Designing a minibinder against the DNA-binding protein Tfx

A phenylalanine on a helix of Tfx, a DNA-binding protein from Methanothrix, offered an aromatic surface amid valines and charged residues. An 81-residue minibinder was modelled against this site. All structures and binding effects described here were inferred by computation, not observed in experiments.

Target sequence, possibly a single domain: MTGRPLSRSSFLTERQVQVLKMRIAGCSQEEIARQLGTTRANVAILEKRARQNIERARTTVQIWKEIQAPVAVVLPAGTDLFEIPARIFQEADARGVRIPLTSVDLVVQLREKAPHLFHKRVLERSTEVRVTLQGEVLVN

Starting binder: MNKEAVEFLERAAKDRAYYYYFFEFTEASLERNLSMALRLIKIFKEADVDLSEEAILRAYARNMPPEARKAFYEKAEKELS

A model of the two together, with the target as the first chain:
């Protein structure tokens, strides 16, 4: 983008982007402060705010994906892992939606994304599971 | 208990029309099938499912041509040894 920083289209300021780039490159906050002609304390504030902005943006995108997910199922505690795909496909069928995932994909994504929700093969608590048209499994 | 896991595995093997048949016979599809089989072996063990590693591997190898099947089992043996 000639003459325009990416920060104009994001929640990150030019200074915040610069600080993050230098941190990824391995610079300490003190080294960054020296390079930018400012204090280490100011660099720490810039970095903290930059990371908060990144987290807010990530959460915003996640919420949008959840709003757009056409398939949503609330699975009660005690639901067996191997029953879950059938419940998701049943909801998808009821909505006239095809999910680009197999039963194995669903089980694998759930166990890997949210292992803490299971004791052996059953859910320990009531869980909402959403599936996007692109095949991403989202758990609350 | 084993019945649900066996039915799940058999359905997964038939669901290839949804996803896995697009990748048959490529090195990428072989590696993908191996990765999924190994991940499922781990998951079944963690879920205390009484179904053998061989049964899971066999479900994934069922539709492979002989040459791909041989390579699949050799790679699986290496990873599980």
């Amino acid at each position: 983008m000639t003459g325009r920083p990416l920060s104009r289209s994001s929640f990150l300021t030019e200074r915040q982007v610069q600080v993050l780039k230098m941190r990824i490159a391995g610079c300490s906050q003190e080294e960054i402060a020296r390079q930018l002609g400012t204090t280490r304390a100011n660099v720490a504030i810039l970095e903290k705010r930059a990371r908060q902005n990144i987290e807010r943006a990530r959460t915003t995108v996640q919420i949008w994906k959840e709003i757009q997910a056409p398939v949503a199922v609330v699975l009660p505690a005690g639901t067996d892992l191997f029953e879950i795909p059938a419940r998701i496909f049943q909801e998808a069928d009821a909505r006239g939606v095809r999910i680009p995932l197999t039963s194995v994909d669903l089980v694998v994504q759930l166990r890997e994304k949210a292992p803490h929700l299971f004791h052996k093969r059953v859910l320990e608590r009531s869980t909402e599971v959403r599936v996007t048209l692109q095949g991403e499994v989202l758990v609350n | 208990m084993n019945k649900e896991a066996v039915e799940f595995l058999e359905r997964a093997a038939k669901d290839r029309a949804y996803y896995y048949y697009f990748f048959e016979f490529t090195e990428a599809s072989l590696e993908r099938n191996l990765s999924m089989a190994l991940r499922l072996i781990k998951i079944f063990k963690e879920a205390d499912v009484d179904l053998s590693e061989e049964a899971i591997l066999r479900a994934y190898a069922r539709n492979m041509p002989p040459e791909a099947r041989k390579a699949f089992y050799e790679k699986a043996e290496k990873e599980l040894s």

At the start, the binder's first helix laid Phe8 against target Phe82, Ser103, Val104 and Val107, while its second brought Met36, Leu40 and Ile43 to target Val104 and Val108. Binder Glu4, Arg39, Glu46 and Asp48 formed salt bridges with target Arg121, Glu112, Arg111 and Lys120, respectively. Every mutation below was made in the binder, on the running best.

1. The Glu4 to Ile variant was set against the starting design, and its predicted binding was superior. This first-helix position gave up its salt bridge with target Arg121 and instead lay against Asp80, Phe82 and Glu83. Covering that patch with a nonpolar side chain, while removing a negative charge near acidic residues, probably outweighed the lost ion pair. Ile4 was carried forward.

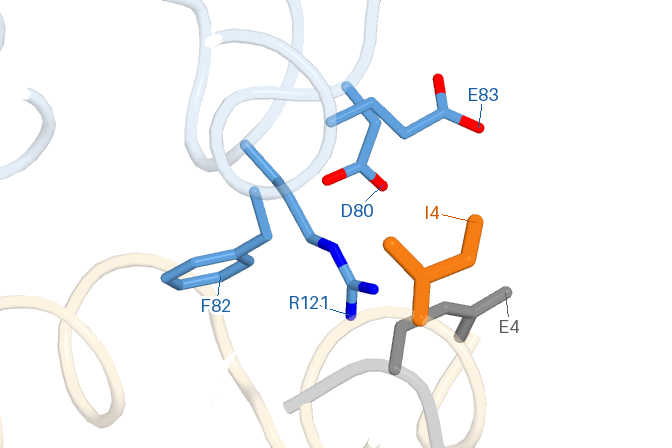
Glu4 to Ile beside Asp80, Phe82, Glu83 and Arg121, with the old side chain gray, the new one orange and target residues blue. Dashes in these pictures mark polar contacts in a single prediction; the discussion ignores those that don't recur across predictions.

2. With Asp15 to Phe, computed binding came out far weaker than for the running best. Both side chains touched target Thr102, so the ring gained no partner, and binder Met36 lost target Asp105. A bulky hydrophobe may have suited this polar edge poorly. Asp15 stayed.

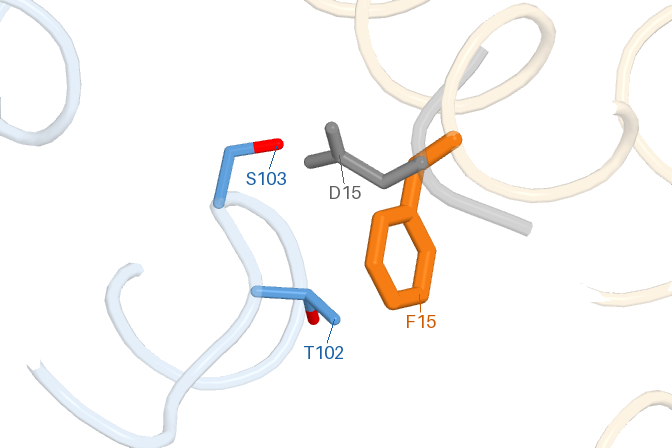
Asp15 to Phe near target Thr102 and Ser103.

3. Relative to the running best, Asp48 to Lys was predicted to bind about the same. Reversing the charge of this loop residue removed its salt bridge with target Lys120 and left no lasting contact. The pair apparently contributed little, as is common for ion pairs in water. The mutation was not kept.

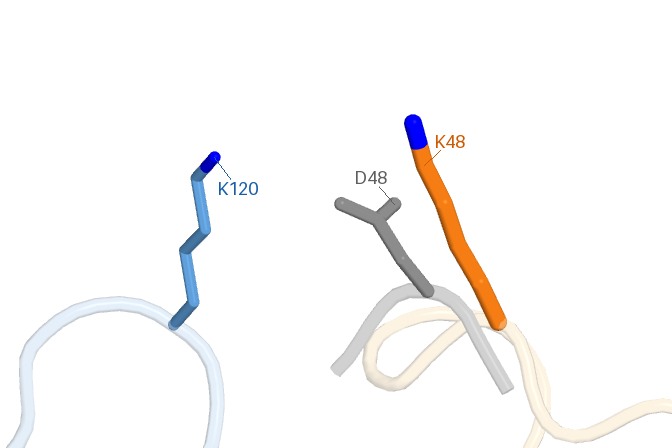
Asp48 to Lys near target Lys120.

4. The Ile43 to Tyr variant was far inferior to the running best in predicted binding. Isoleucine, on the second helix, had reached target Phe82, Val107, Val108 and Arg111; tyrosine kept only the last two. Binder Ala47 and Val49 also lost Phe82, suggesting that the oversized ring pushed this region away. Ile43 remained.

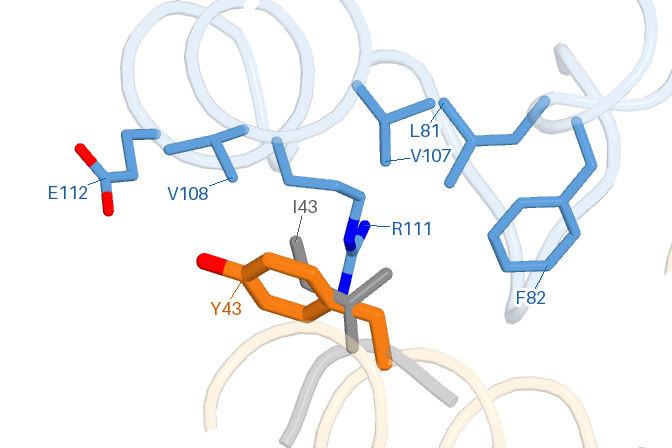
Ile43 to Tyr among target Phe82, Val107, Val108 and Arg111.

5. With Phe8 to Tyr, modelled binding came out much weaker. The added hydroxyl hydrogen-bonded to the backbone of target Ser103 and Val104, but the ring's packing against Val104 disappeared. Burying a polar group costs it its water, and the new bonds probably failed to repay that cost. Phe8 was retained.

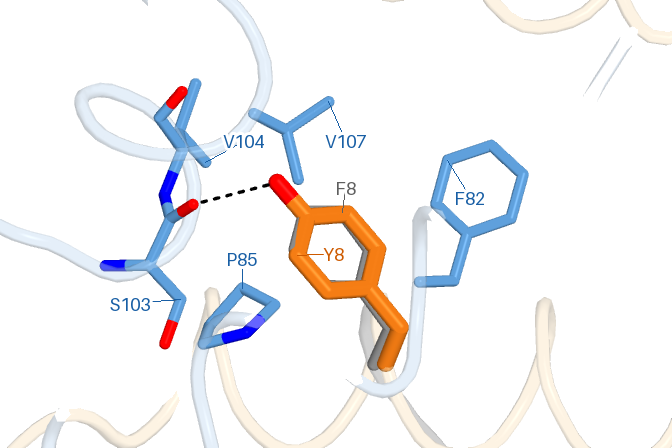
Phe8 to Tyr among target Phe82, Pro85, Ser103, Val104 and Val107.

6. Relative to the running best, a candidate combining Ile4 to Val, Ala5 to Leu and Phe44 to Trp was expected to bind worse. All three positions kept their partners, including target Phe82, and Leu5 added Arg121, but binder Ile43 lost Phe82. Crowding around that ring was plausible, though no single mutation could be blamed. None was kept.

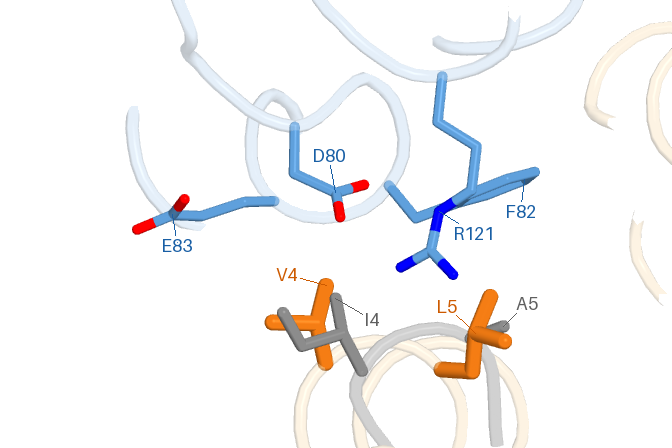
Ile4 to Val and Ala5 to Leu near target Asp80, Phe82, Glu83 and Arg121.

7. The Ala12 to Gly variant showed inferior predicted binding and was dropped. Either residue only grazed target Val104, so the contacts did not explain the loss. Glycine's flexibility may have destabilized the first helix.

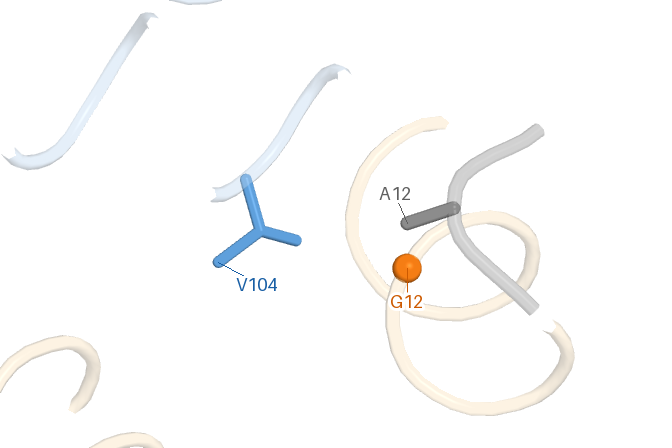
Ala12 to Gly near target Val104.

8. With Asp15 to Glu, computed binding came out stronger. Longer by a methylene, glutamate kept the contact with target Thr102 and hydrogen-bonded to both the backbone and the side chain of Ser103, which binder Arg11 now also touched. This edge seemed to reward an acceptor with sufficient reach, something phenylalanine could not supply. Glu15 joined the running best.

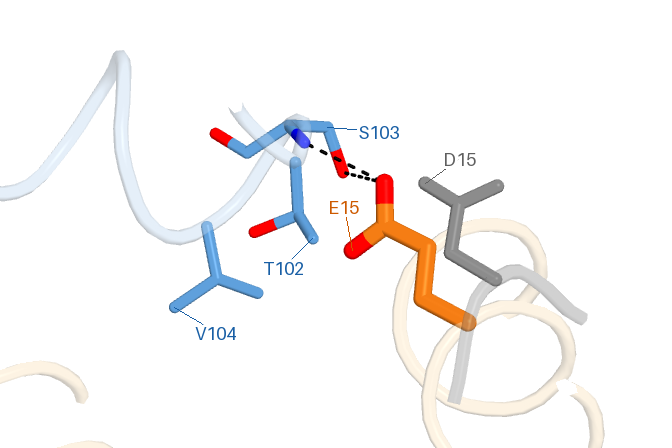
Asp15 to Glu beside target Thr102, Ser103 and Val104.

9. Relative to the running best, Val6 to Glu was expected to bind about equally. Neither side chain at this first-helix position held a contact with the target, so the new charge presumably had little to act on. Val6 stayed.

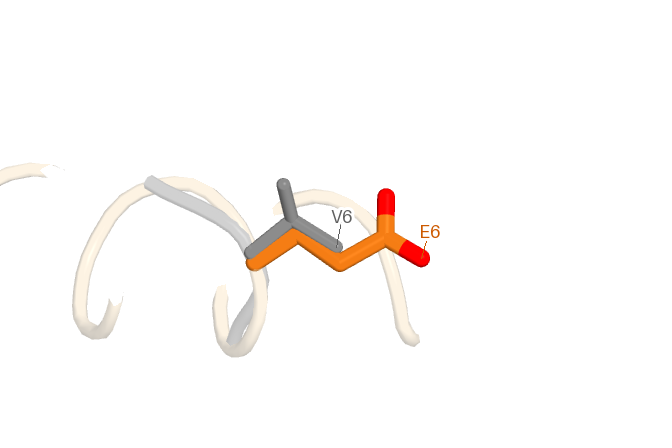
Val6 to Glu, with no target residue near enough to be drawn.

10. A candidate with Tyr19 to Gln, Phe23 to Gln and Ile43 to Val was set against the running best, and its predicted binding was superior. Gln19 merely brushed target Thr102, and loop position 23 remained out of contact. Val43 lost Val107 but kept Phe82, Val108 and Arg111, while binder Leu40 gained target Val104 and binder Arg11 lost Ser103. A smaller residue may have let the second helix settle, or replacing the aromatics may have helped; the effects were not separated. All three were carried forward.

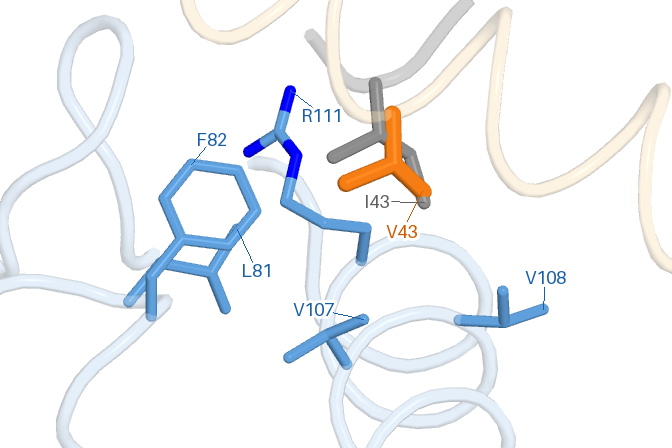
Ile43 to Val among target Phe82, Val107, Val108 and Arg111.

11. With Asn2 to Asp, Leu30 to Phe and Ala47 to Gly, modelled binding came out weaker. Asp2 formed a salt bridge with target Arg121, and position 30 stayed clear of the target. Gly47 gave up alanine's packing on Phe82 and Arg121, while binder Ala5 lost Phe82 and Phe8 lost Pro85. The new ion pair apparently could not offset the combined changes, and the set was discarded.

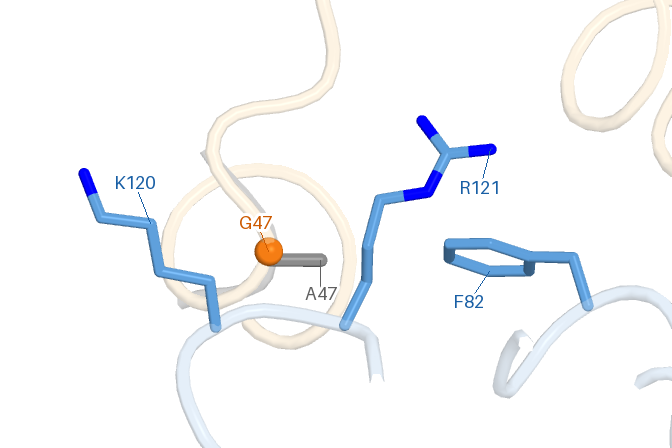
Ala47 to Gly near target Phe82, Lys120 and Arg121.

12. Relative to the running best, the combination of Arg11 to Leu, Arg16 to Phe and Met36 to Leu was predicted to bind far worse. Leu11 and Phe16 made firmer contact with target Ser103 and Val104, respectively, but Leu36 lost Val108 and binder Phe8 lost Pro85. The added hydrophobic contacts may have come at the expense of the existing fit. None was retained.

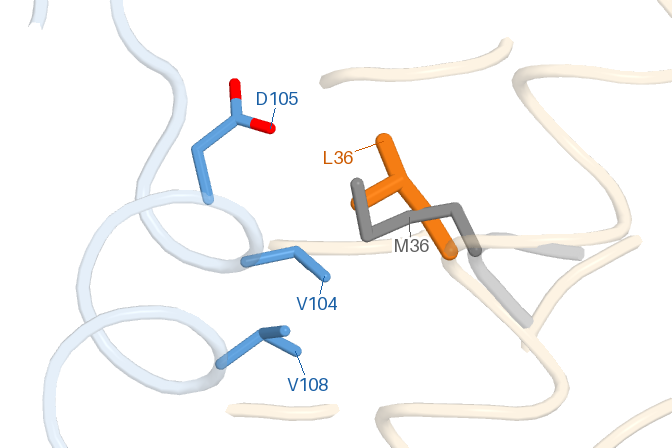
Met36 to Leu near target Val104, Asp105 and Val108.

13. The Phe8 to Met variant was far inferior in computed binding. Methionine kept most of the ring's partners but missed target Pro85; binder Ile4 also lost Asp80, and Glu15 lost its hydrogen bonds to Ser103. Together with the tyrosine result, this suggested that the pocket required both a rigid ring and a nonpolar tip. Phe8 stayed.

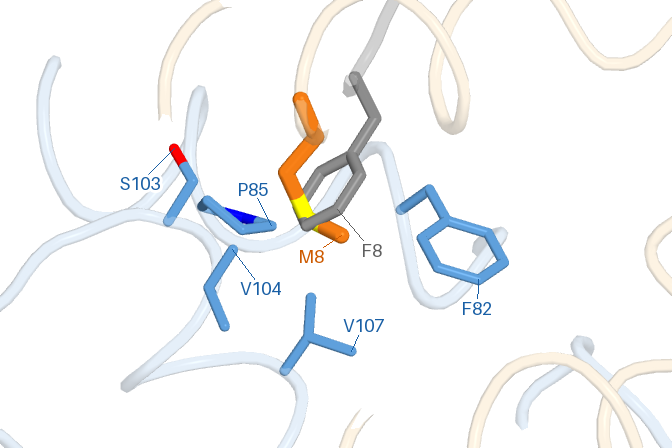
Phe8 to Met among target Phe82, Pro85, Ser103, Val104 and Val107.

14. With Met36 to Leu alone, predicted binding came out weaker. Leucine kept target Val104 but exchanged Val108 for Asp105, a poorer partner for a hydrocarbon. Methionine's longer, unbranched chain probably spanned the valines better, and it was retained. The loss was smaller than in candidate 12, implying that the arginine replacements had added to the harm there.

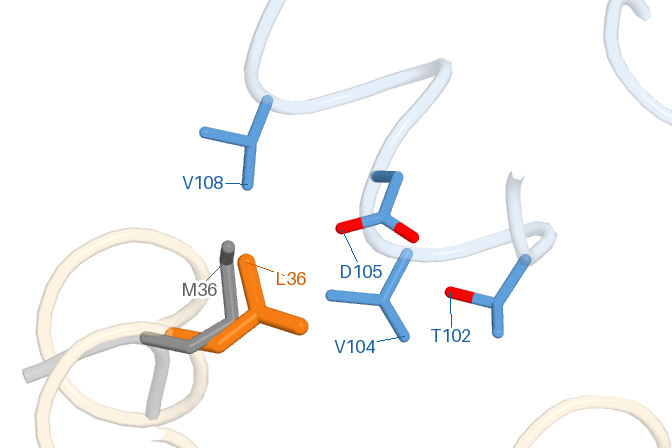
Met36 to Leu beside target Val104, Asp105 and Val108.

15. Relative to the running best, Ala47 to Gly alone was expected to bind about the same. At this end of the second helix, contact with target Phe82 and Arg121 faded to a light touch on Lys120 and Arg121, while binder Val49 gained Arg121, perhaps compensating. Glycine by itself therefore seemed not to explain candidate 11. Ala47 was kept.

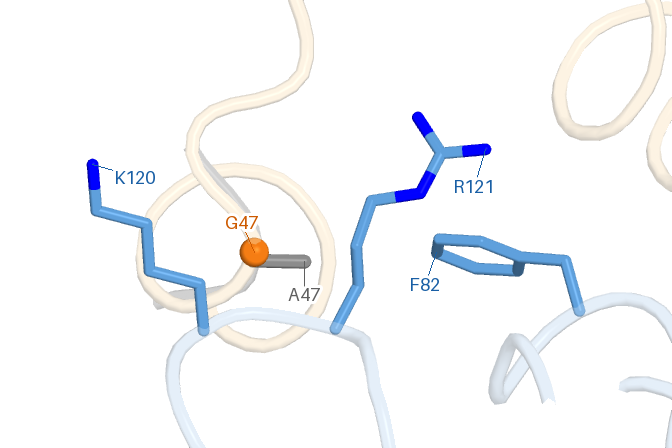
Ala47 to Gly beside target Phe82, Lys120 and Arg121.

16. The Gln19 to Thr variant was indistinguishable from the running best in predicted binding. Its shorter side chain lost a glancing contact with target Thr102, which apparently mattered little. Gln19 remained.

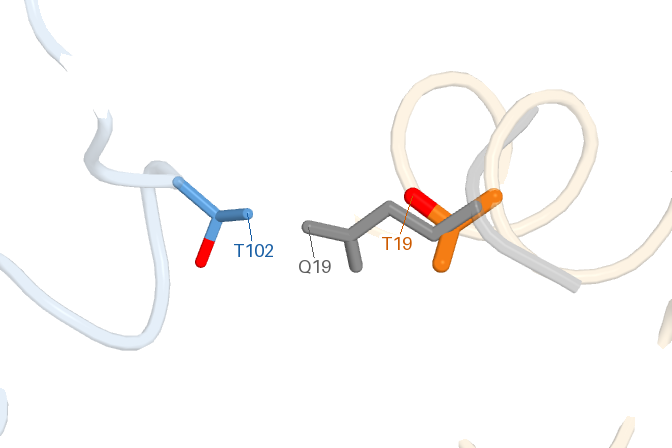
Gln19 to Thr near target Thr102.

17. With Phe44 to Tyr, Ala47 to Lys and Asp48 to Glu, computed binding came out far weaker. The original residues had met target Phe82, Arg121 and Lys120, but the variant could not be placed reliably, so its contacts offered no explanation. A lysine near basic residues or a hydroxyl near Phe82 might have been unfavorable. The set was dropped.

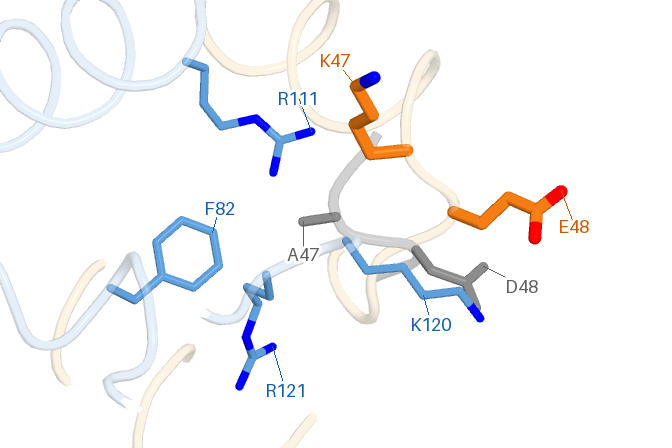
Asp48 to Glu and Ala47 to Lys near target Phe82, Arg111, Lys120 and Arg121.

18. Relative to the running best, Met1 to Gln, Arg39 to Glu and Glu46 to Trp together were predicted to bind far worse. Gln1 preserved a backbone hydrogen bond to target Arg121. Trp46 lay against Leu81, Arg111, Pro115 and Phe118 but sacrificed the Arg111 salt bridge, while Glu39 turned attraction to Glu112 into a meeting of like charges. These electrostatic changes probably outweighed the new packing, and none of the mutations was kept.

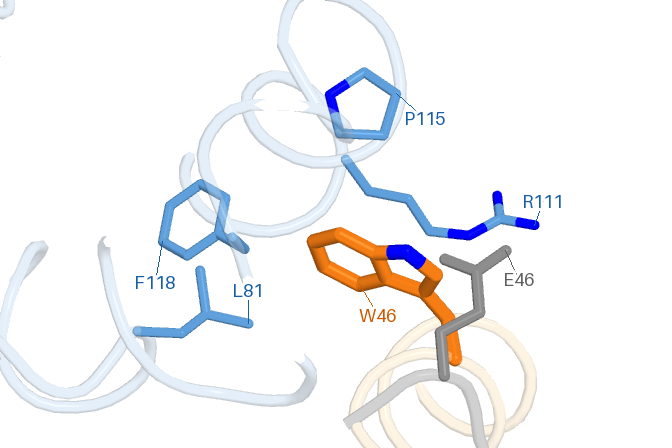
Glu46 to Trp beside target Leu81, Arg111, Pro115 and Phe118.

19. The Arg39 to Ile variant was far inferior in modelled binding. Arginine had rested on target Val108 and paired with Glu112; isoleucine only skimmed Val104 and Val108. Binder Met36 lost Val108, Leu40 lost Val104 and Ala5 lost Phe82. Since the loss required no charge repulsion, arginine itself probably helped hold the second helix in place. It was retained.

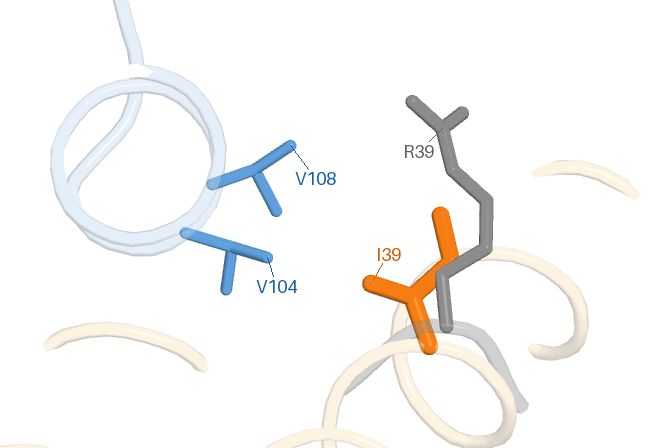
Arg39 to Ile near target Val104 and Val108, with the old binder superimposed on the new pose.

The best design overall was candidate 10, which carried Ile4, Glu15, Gln19, Gln23 and Val43. Its interface was modelled with confidence, and it was predicted to bind far better than the starting design.

Final binder: MNKIAVEFLERAAKERAYQYYFQEFTEASLERNLSMALRLIKVFKEADVDLSEEAILRAYARNMPPEARKAFYEKAEKELS

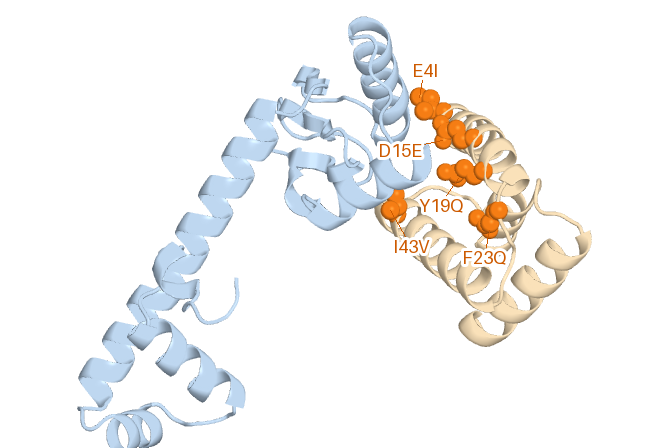
The final complex, with the target pale blue, the binder pale orange and side chains differing from the start as orange spheres.

For this target, the predictions favored a closely fitted nonpolar core over Phe82 and the nearby valines. On the binder, that meant phenylalanine at position 8, isoleucine rather than glutamate at 4, methionine at 36 and a compact aliphatic residue at 43. Around the core, they favored Glu15, long enough to hydrogen-bond with target Ser103, and Arg39, which both covered Val108 and paired with Glu112. Binder Glu46 paired with target Arg111, although its value was never isolated. Positions 6, 19, 47 and 48 tolerated the single mutations tried.

The predictions disfavored a hydroxyl or a flexible chain at position 8, aromatic bulk at 15 or 43, glycine at 12, leucine at 36 and the loss of arginine at 39. New contacts were generally not enough to help when they disturbed the packing already in place.